# Nanobody replacements against a putative pre-16S rRNA nuclease

The target is the putative pre-16S rRNA nuclease of *Bacteroides thetaiotaomicron*.

Target sequence: MSRIVAIDYGRKRTGIAVSDTLQLIANGLTTVPTHELLNFIGGYVAKEPVERIIIGLPKQMNNEASENMKNIEPFVRSLKKRFPELPVEYVDERFTSVLAHRTMLEAGLKKKDRQNKALVDEISATIILQTYLESKRF

Starting nanobody, numbered sequentially along its chain: QVQLQESGGGLVQAGGSLRLSCTTSGFTYRPNYYSWFRQAPGEEREFVGRIDSIFDKTRYADSVKGRFTISRDNAKNTFYLQMNSLKTEDTAVYYCAAATIFEIRYYWGQGTQVTVSS

Predicted starting complex, target first:
């Protein structure tokens, strides 16, 4: 087994989480400007053992969701071209914001920190990854 | 800095019960994952169970389901492993572990011996 990377793709900012090599827990890694995302993932995958990338996918379309889909597909094509043996999987991200808020409260984050958009993006990516790990059951 | 300390290990007869405690200190943010592992002589460390604050779920290894229960007490910075209907194959050193969503690492306790006699 090796690491799984989760991406909470956003128009301007993208949250990134990673698992441990035993795929037991998910942790936030960072938030990057979305235009830097391909280079960041490429660098990470070159240095760390990664077996799969998962990307949160909105279930319902609206103007912002349509815009994200237009950007997500080219990103995934570029990633597969650069790493053709690295699986990329879409996963449901419904309820991620509610779980992220609750997770921050349980951890004891103050109101100021809970309003930090970059931190929220990391936690959202973490929840996406933890949901995936629980569904794969090992 | 960050410290985890197990207590409550010992000798118990098969069919008996034992409760382990793990006290945590030194975390900047409260852990989101609270886990127990065990290691028998000559074997690899194995997962026993976890409770998390993300989904408010518990998960157990198949070998202990229905017999072991994990709980936590945030006011005391302590989490527990209640072990019932103990078997000789439960004999091991038990380790507590905790992690936050902000760091890619477990923090580990030193281990406590549990010995189940027939």
């Amino acid at each position: 087994m090796s690491r799984i990377v989760a991406i909470d793709y956003g128009r301007k900012r993208t949250g990134i989480a990673v698992s441990d090599t035993l795929q037991l827990i998910a942790n936030g890694l960072t938030t990057v400007p979305t235009h830097e995302l391909l280079n960041f993932i490429g660098g990470y995958v070159a240095k760390e053992p990664v077996e799969r990338i998962i990307i949160g996918l909105p279930k319902q379309m609206n103007n912002e969701a349509s815009e994200n889909m237009k950007n997500i597909e080219p990103f995934v094509r570029s990633l597969k071209k650069r790493f053709p043996e690295l699986p990329v999987e879409y996963v449901d991200e419904r309820f991620t914001s509610v779980l992220a808020h609750r997770t921050m409260l349980e951890a004891g984050l103050k109101k100021k920190d809970r309003q930090n958009k970059a931190l929220v993006d990391e936690i959202s990516a973490t929840i996406i990854l933890q949901t995936y790990l629980e569904s794969k059951r090992f | 800095q960050v410290q985890l300390q197990e207590s409550g290990g010992g000798l118990v007869q098969a069919g008996g019960s034992l409760r382990l405690s793990c006290t945590t200190s030194g975390f900047t943010y409260r852990p989101n994952y609270y886990s127990w592992f065990r290691q028998a002589p000559g074997e690899e460390r194995e997962f026993v169970g976890r409770i998390d604050s993300i989904f408010d779920k518990t998960r157990y290894a198949d070998s202990v389901k229905g017999r072991f229960t994990i709980s936590r007490d945030n006011a005391k910075n302590t989490f527990y492993l209640q072990m019932n209907s103990l078997k000789t194959e439960d004999t091991a050193v038990y380790y507590c572990a905790a992690a936050t969503i902000f760091e890619i690492r477990y923090y580990w306790g030193q281990g406590t011996q549990v010995t189940v006699s027939s």

Every structure and binding outcome here comes from computation rather than experiment.

## p.Asp52Ser and p.Ile104Val

In the starting binder, Asp52 of CDR2 sits near the like charge of target Glu134, and Ile104 of CDR3 rests against target Val18 and Asn27. Following both replacements, the complex is predicted to be more stable, and this mutant becomes the baseline.

Ser52 grazes target Gln130 and Glu134, while Val104 keeps the isoleucine's partners. Relief of charge repulsion is a plausible reason, although neither replacement is tested alone.

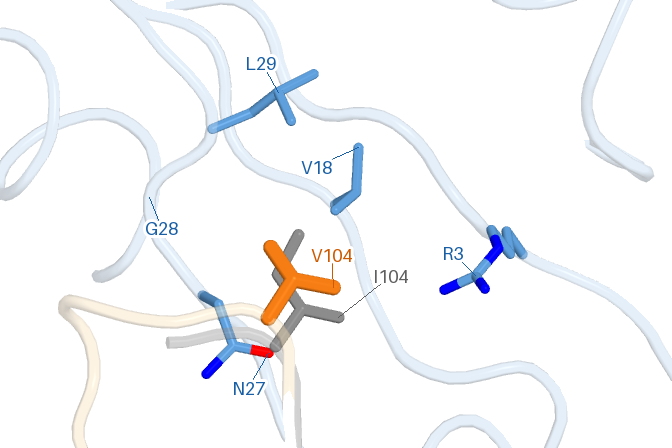
Binder p.Ile104Val, with the old side chain gray and the new one orange, beside target Val18, Asn27 and Leu29 in blue. Here and below, any dashes link polar atoms that lie close in one sampled model; some don't hold up in repeat predictions, and the text doesn't count them.

## p.Tyr33Leu

Binder Tyr33 in CDR1 lies against target Ile25, Ala26 and Gln130, hydrogen bonding to Gln130 and the Ala26 backbone. In the model, p.Tyr33Leu renders the binder far less sticky toward the target, and the baseline stands.

The mutant cannot be placed reliably on the target. Leucine probably lacks the broad ring and hydroxyl needed at this partly polar site.

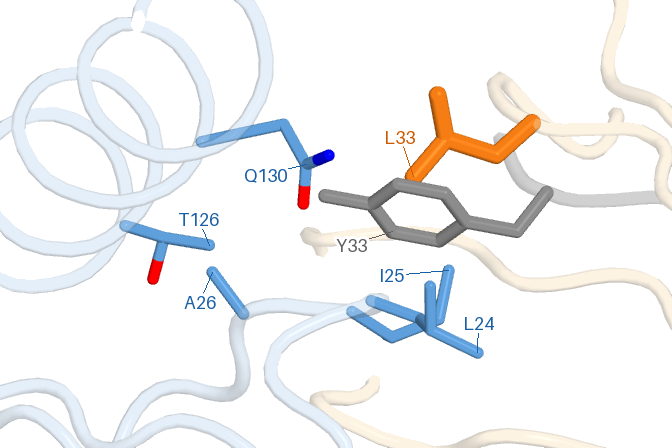
Binder p.Tyr33Leu with target Ile25, Ala26 and Gln130.

## p.Ser53Glu

Binder Ser53 in CDR2 only brushes target Glu106. The replacement renders the binder about as potent as the baseline in predicted binding, and it is not kept.

Glu53 also meets target Glu106 lightly, perhaps too lightly for the like charges to cost much. Elsewhere, gains may offset losses: binder Arg72 loses its salt bridge to target Glu106, while binder Arg59 reaches target Arg137.

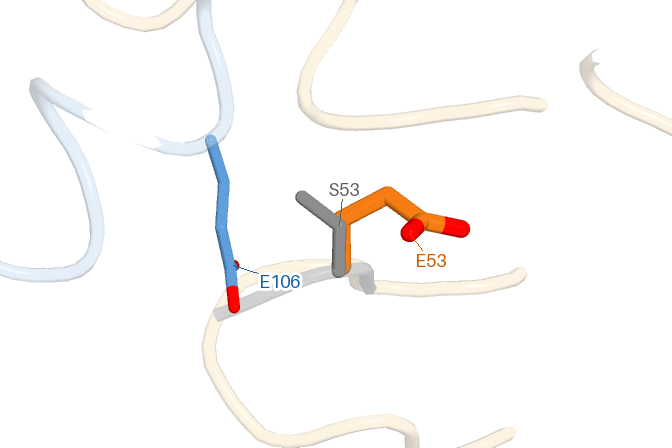
Binder p.Ser53Glu beside target Glu106.

## p.Ala99Ser and p.Arg105Lys

In the binder's CDR3, Ala99 makes slight contact with target Ile25, and Arg105 with target Asn27. Assuming the binder acquires both replacements, the complex is expected to be more stable. Both join the baseline.

Ser99 hydrogen bonds to target Asn27, while Lys105 remains as peripheral as the arginine. The added hydroxyl is the more obvious explanation, but this pair cannot separate the two effects.

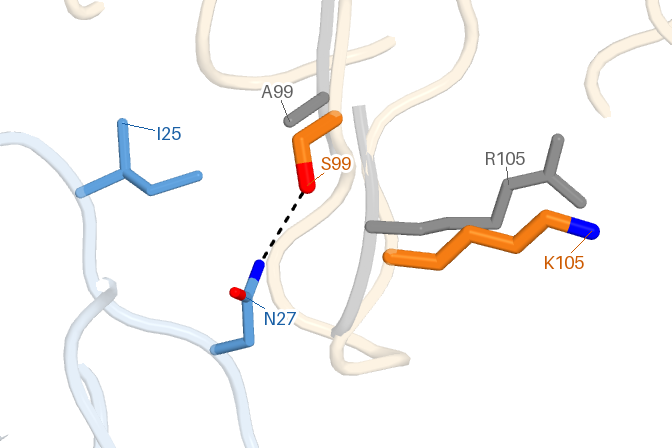
Binder p.Ala99Ser and p.Arg105Lys with target Ile25 and Asn27.

## p.Ser99Ala and p.Val104Ile

Binder Ser99 hydrogen bonds to target Asn27, and binder Val104 sits against target Val18, Asn27 and Leu29. Restoring the starting residues at both positions is predicted to strongly disfavor complex formation, so the baseline is unchanged.

Ala99 cannot make the hydrogen bond, and Ile104 adds bulk without finding new partners. Binder Arg59 also loses a salt bridge to target Glu134. Any of these changes may contribute.

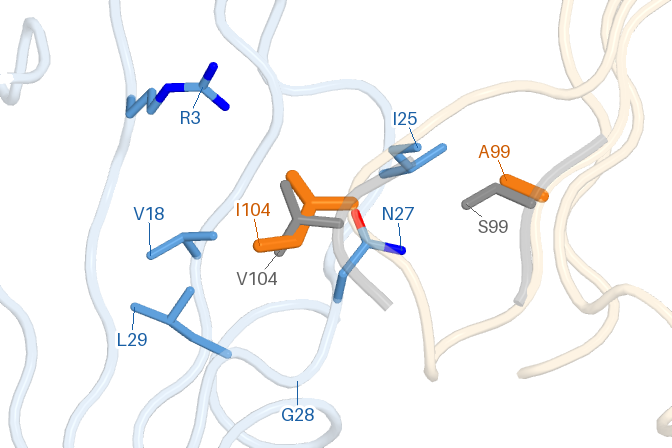
Binder p.Val104Ile and p.Ser99Ala with target Val18, Ile25, Asn27 and Leu29.

## p.Arg50Tyr and p.Ser53Asn

Binder Arg50 in CDR2 contacts target Leu24 and Ile25, hydrogen bonds to the Leu24 backbone and forms a salt bridge with target Glu134. Binder Ser53 skims target Arg102 and Glu106. Following the two replacements, the modelled complex is less stable, and neither is kept.

Tyr50 preserves the arginine's contacts except for the salt bridge, and Asn53 settles against target Glu106. Losing the positive charge beside target Glu134 is a likely cause, though it is not isolated.

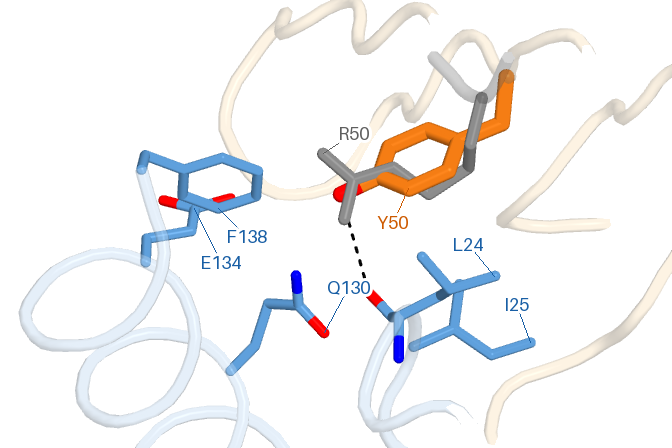
Binder p.Arg50Tyr with target Leu24, Ile25 and Glu134.

## p.Ser52Asn

Binder Ser52 scarcely reaches target Glu134. In the prediction, p.Ser52Asn renders the binder stickier toward the target, and this mutant becomes the baseline.

Asn52 leans on target Glu134 and hydrogen bonds to both it and target Gln130, while binder Tyr33 gives up its own bond to Gln130. A neutral amide seems to suit this helix face because it reaches farther than serine and donates hydrogen bonds where aspartate would be repelled.

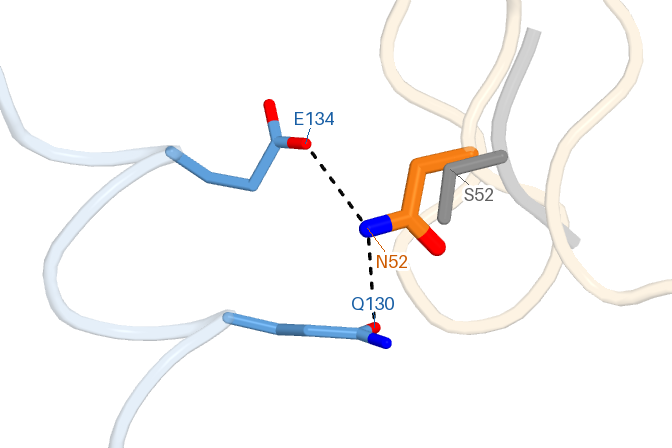
Binder p.Ser52Asn with target Gln130 and Glu134.

## p.Phe102Leu and p.Glu103Ser

Binder Phe102 in CDR3 covers target Leu109, Leu119 and Ile123, and the backbone of binder Glu103 hydrogen bonds to target Asn27. The replacements render the binder less potent in predicted binding, and the baseline stays.

Ser103 keeps the backbone bond, but Leu102 no longer reaches target Leu109. This hydrophobic patch may need the span of a ring, although removing the charge at binder position 103 could also matter.

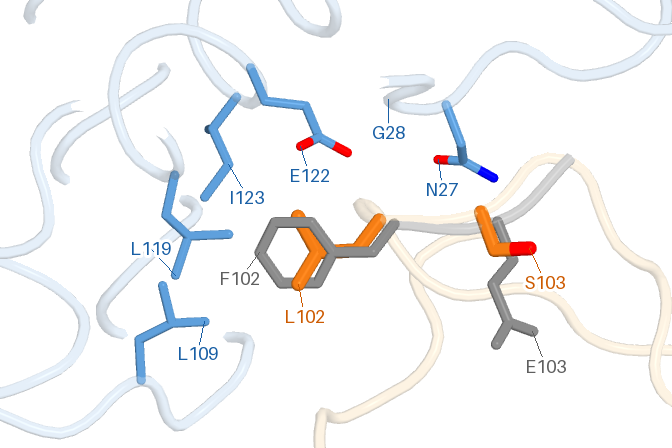
Binder p.Phe102Leu and p.Glu103Ser with target Asn27, Leu109, Leu119 and Ile123.

## p.Ser99Ala

In the current baseline, binder Ser99 makes only glancing contact with target Ile25 and Asn27. Assuming the binder acquires p.Ser99Ala alone, the complex is expected to be less stable, so serine stays.

Ala99 makes the same light contacts, which therefore do not explain the result. Farther away, binder Tyr33 loses its packing against target Ala26, among other shifts. The mutant isolates a preference for serine, possibly through an effect on loop shape.

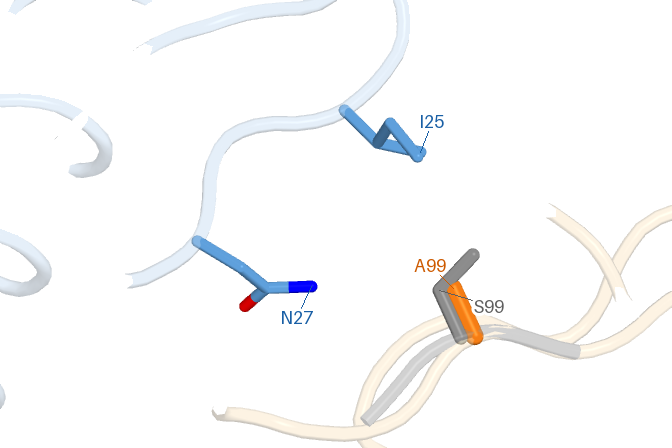
Binder p.Ser99Ala with target Ile25 and Asn27.

## p.Tyr29Phe and p.Asn32His

In CDR1, binder Tyr29 rests on target Ala107 and Leu109, and binder Asn32 hydrogen bonds to target Asn27. By the computed result, this pair likely disfavors complex formation, and it is not carried forward.

Phe29 keeps both partners, but His32 loses the hydrogen bond and merely grazes target Thr103 and Ala107. Binder Arg30 also loses its bonds to the backbone of target Glu106 and Ala107, suggesting that the loop sits differently.

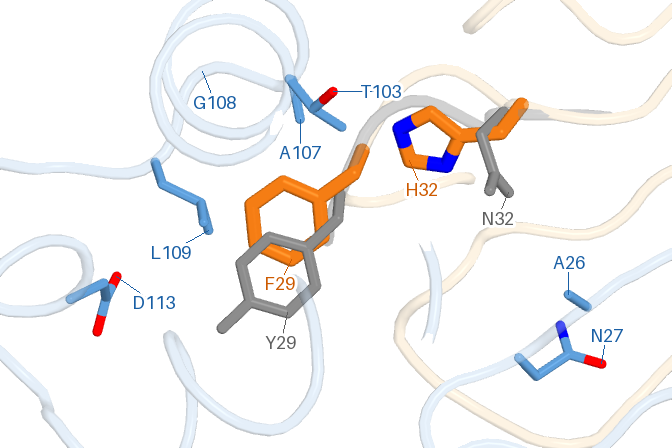
Binder p.Tyr29Phe and p.Asn32His with target Asn27, Thr103, Ala107 and Leu109.

## p.Arg59Leu

Binder Arg59 in CDR2 hydrogen bonds to the backbone of target Leu133 and Lys136 and touches target Phe138. Following p.Arg59Leu, the complex is predicted to be about equally stable, and the baseline keeps arginine.

Leu59 lies against target Arg137 instead. The arginine's contacts with the target's C-terminal tail vary between mutants, so they probably contribute little.

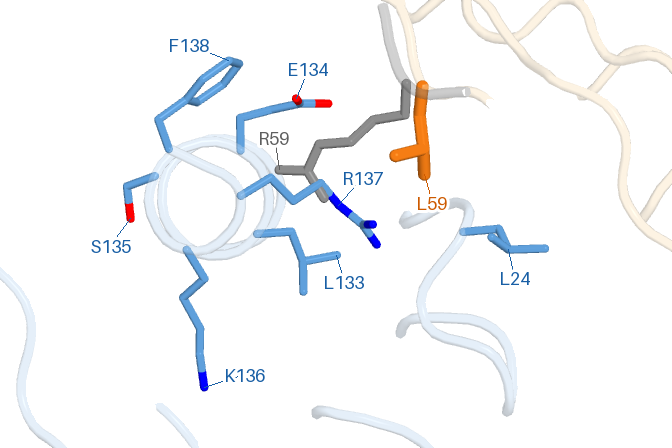
Binder p.Arg59Leu with target Leu133, Lys136, Arg137 and Phe138.

## p.Tyr33Lys and p.Tyr106Ile

Binder Tyr33 contacts target Ile25, Ala26 and Gln130 and bonds to the Ala26 backbone. Binder Tyr106 in CDR3 also touches target Ile25 and hydrogen bonds to target Asp20. As modelled, the replacements render the binder far less sticky toward the target, and both are dropped.

No dependable binding arrangement emerges. Removing both rings around target Ile25 probably dismantles a central contact. This agrees with p.Tyr33Leu, but leaves the share of p.Tyr106Ile unknown.

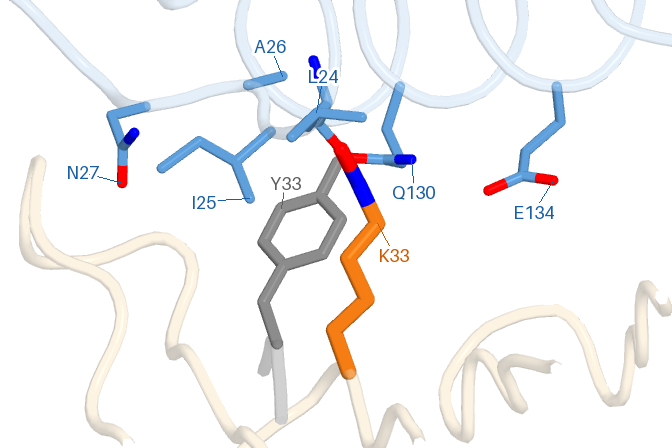
Binder p.Tyr33Lys with target Ile25, Ala26 and Gln130.

## p.Asn32Thr

Binder Asn32 supplies a hydrogen bond from CDR1 to target Asn27. The replacement is predicted to render the binder less potent at binding the target, so asparagine remains.

Thr32 loses that bond and only skirts target Asn27, Ala107 and Gln130. Histidine also fails to make it, which suggests that the amide's length and geometry matter more than polarity alone.

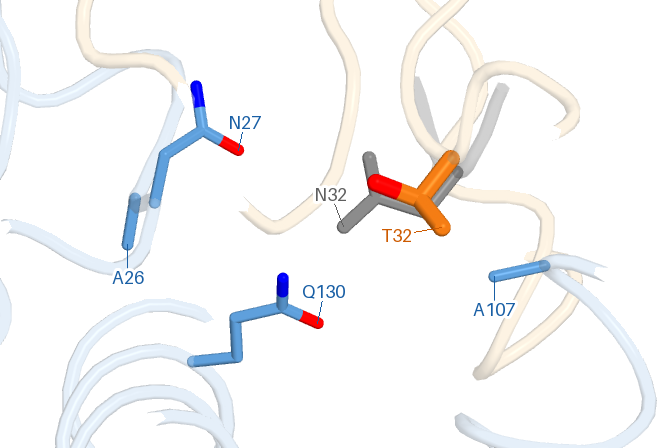
Binder p.Asn32Thr with target Asn27, Ala107 and Gln130.

## p.Arg50His and p.Ile101His

Binder Arg50 bonds to the backbone of target Leu24 and pairs with target Glu134. Binder Ile101 in CDR3 nestles against target Thr103 and Thr126 and shares a backbone hydrogen bond with target Gly28. Assuming the binder acquires both histidines, the complex is expected to be far less stable. The baseline holds.

His50 loses both polar interactions. His101 keeps the backbone bond and target Thr103 but loses target Thr126. Histidine is plausibly too short and weakly charged for the first site and too polar for the second, though the effects are not separated.

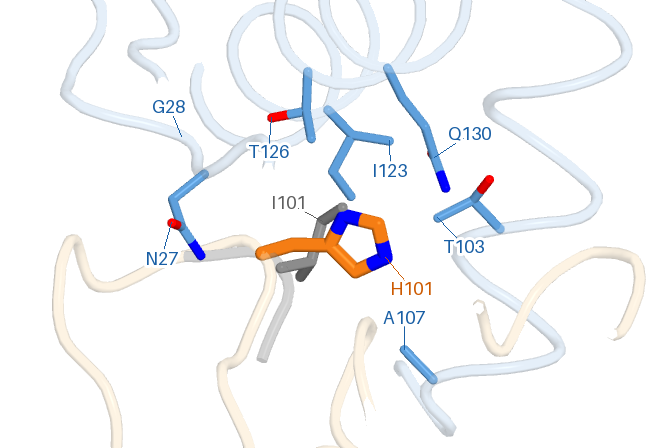
Binder p.Ile101His with target Gly28, Thr103 and Thr126.

## p.Ile54Gly and p.Phe55Tyr

In CDR2, binder Ile54 contacts target Thr103 and Ile127, and its backbone bonds to target Arg102. Binder Phe55 lies across target Leu99, Gln130, Thr131 and Glu134. The replacements likely disfavor complex formation, by a large computed margin, and are not kept.

Tyr55 retains the ring's partners and adds hydrogen bonds to target Thr131 and the Ile127 backbone, whereas Gly54 makes only faint contacts. Lost packing and a more flexible loop may outweigh the new bonds, though burying the hydroxyl could carry its own cost.

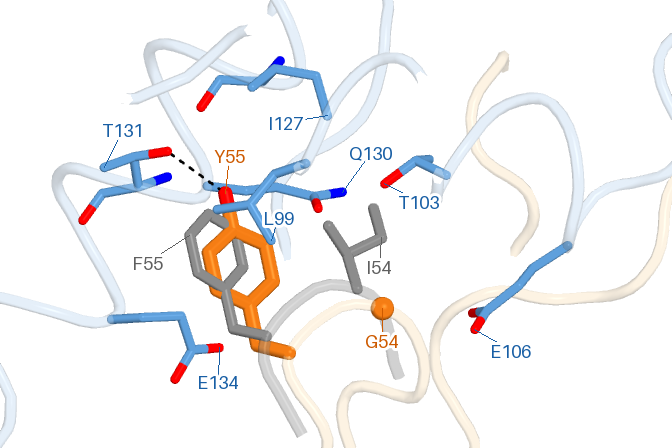
Binder p.Phe55Tyr and p.Ile54Gly with target Leu99, Thr103, Ile127 and Thr131.

## The overall best: p.Asp52Asn, p.Ala99Ser, p.Ile104Val and p.Arg105Lys

The best design is the baseline established by p.Ser52Asn. Its predicted binding is far better than that of the starting nanobody, and its interface is modelled with confidence.

Final sequence: QVQLQESGGGLVQAGGSLRLSCTTSGFTYRPNYYSWFRQAPGEEREFVGRINSIFDKTRYADSVKGRFTISRDNAKNTFYLQMNSLKTEDTAVYYCAASTIFEVKYYWGQGTQVTVSS

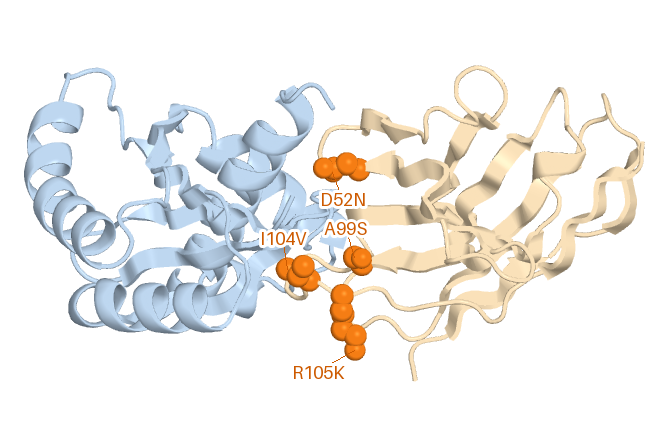
The whole final complex, with the target pale blue, the binder pale orange and the side chains that differ from the start as orange spheres.

## What this target wants from a binder

Around target Gln130 and Glu134, the predictions favor a neutral amide at binder position 52, apparently alongside the long, positive side chain of binder Arg50. Along target Leu24 to Gly28, they favor binder Tyr33, Asn32 and Ser99, supported by backbone hydrogen bonds from CDR3. Binder Val104, Lys105 and Tyr106 belong to the best design, but are tested only in pairs.

Against the target's helices, the predictions favor substantial hydrophobic side chains, as in binder Ile54, Phe55, Ile101 and Phe102, again on evidence from paired replacements. Binder positions 53 and 59 each tolerate the one replacement tried there alone.

The predictions argue most clearly against losing the binder's tyrosine at 33, and also against losing its amide at 32 or hydroxyl at 99. More tentatively, they disfavor an acidic residue beside target Glu134, giving up the salt bridge to it, and shrinking the hydrophobic anchors or making them polar.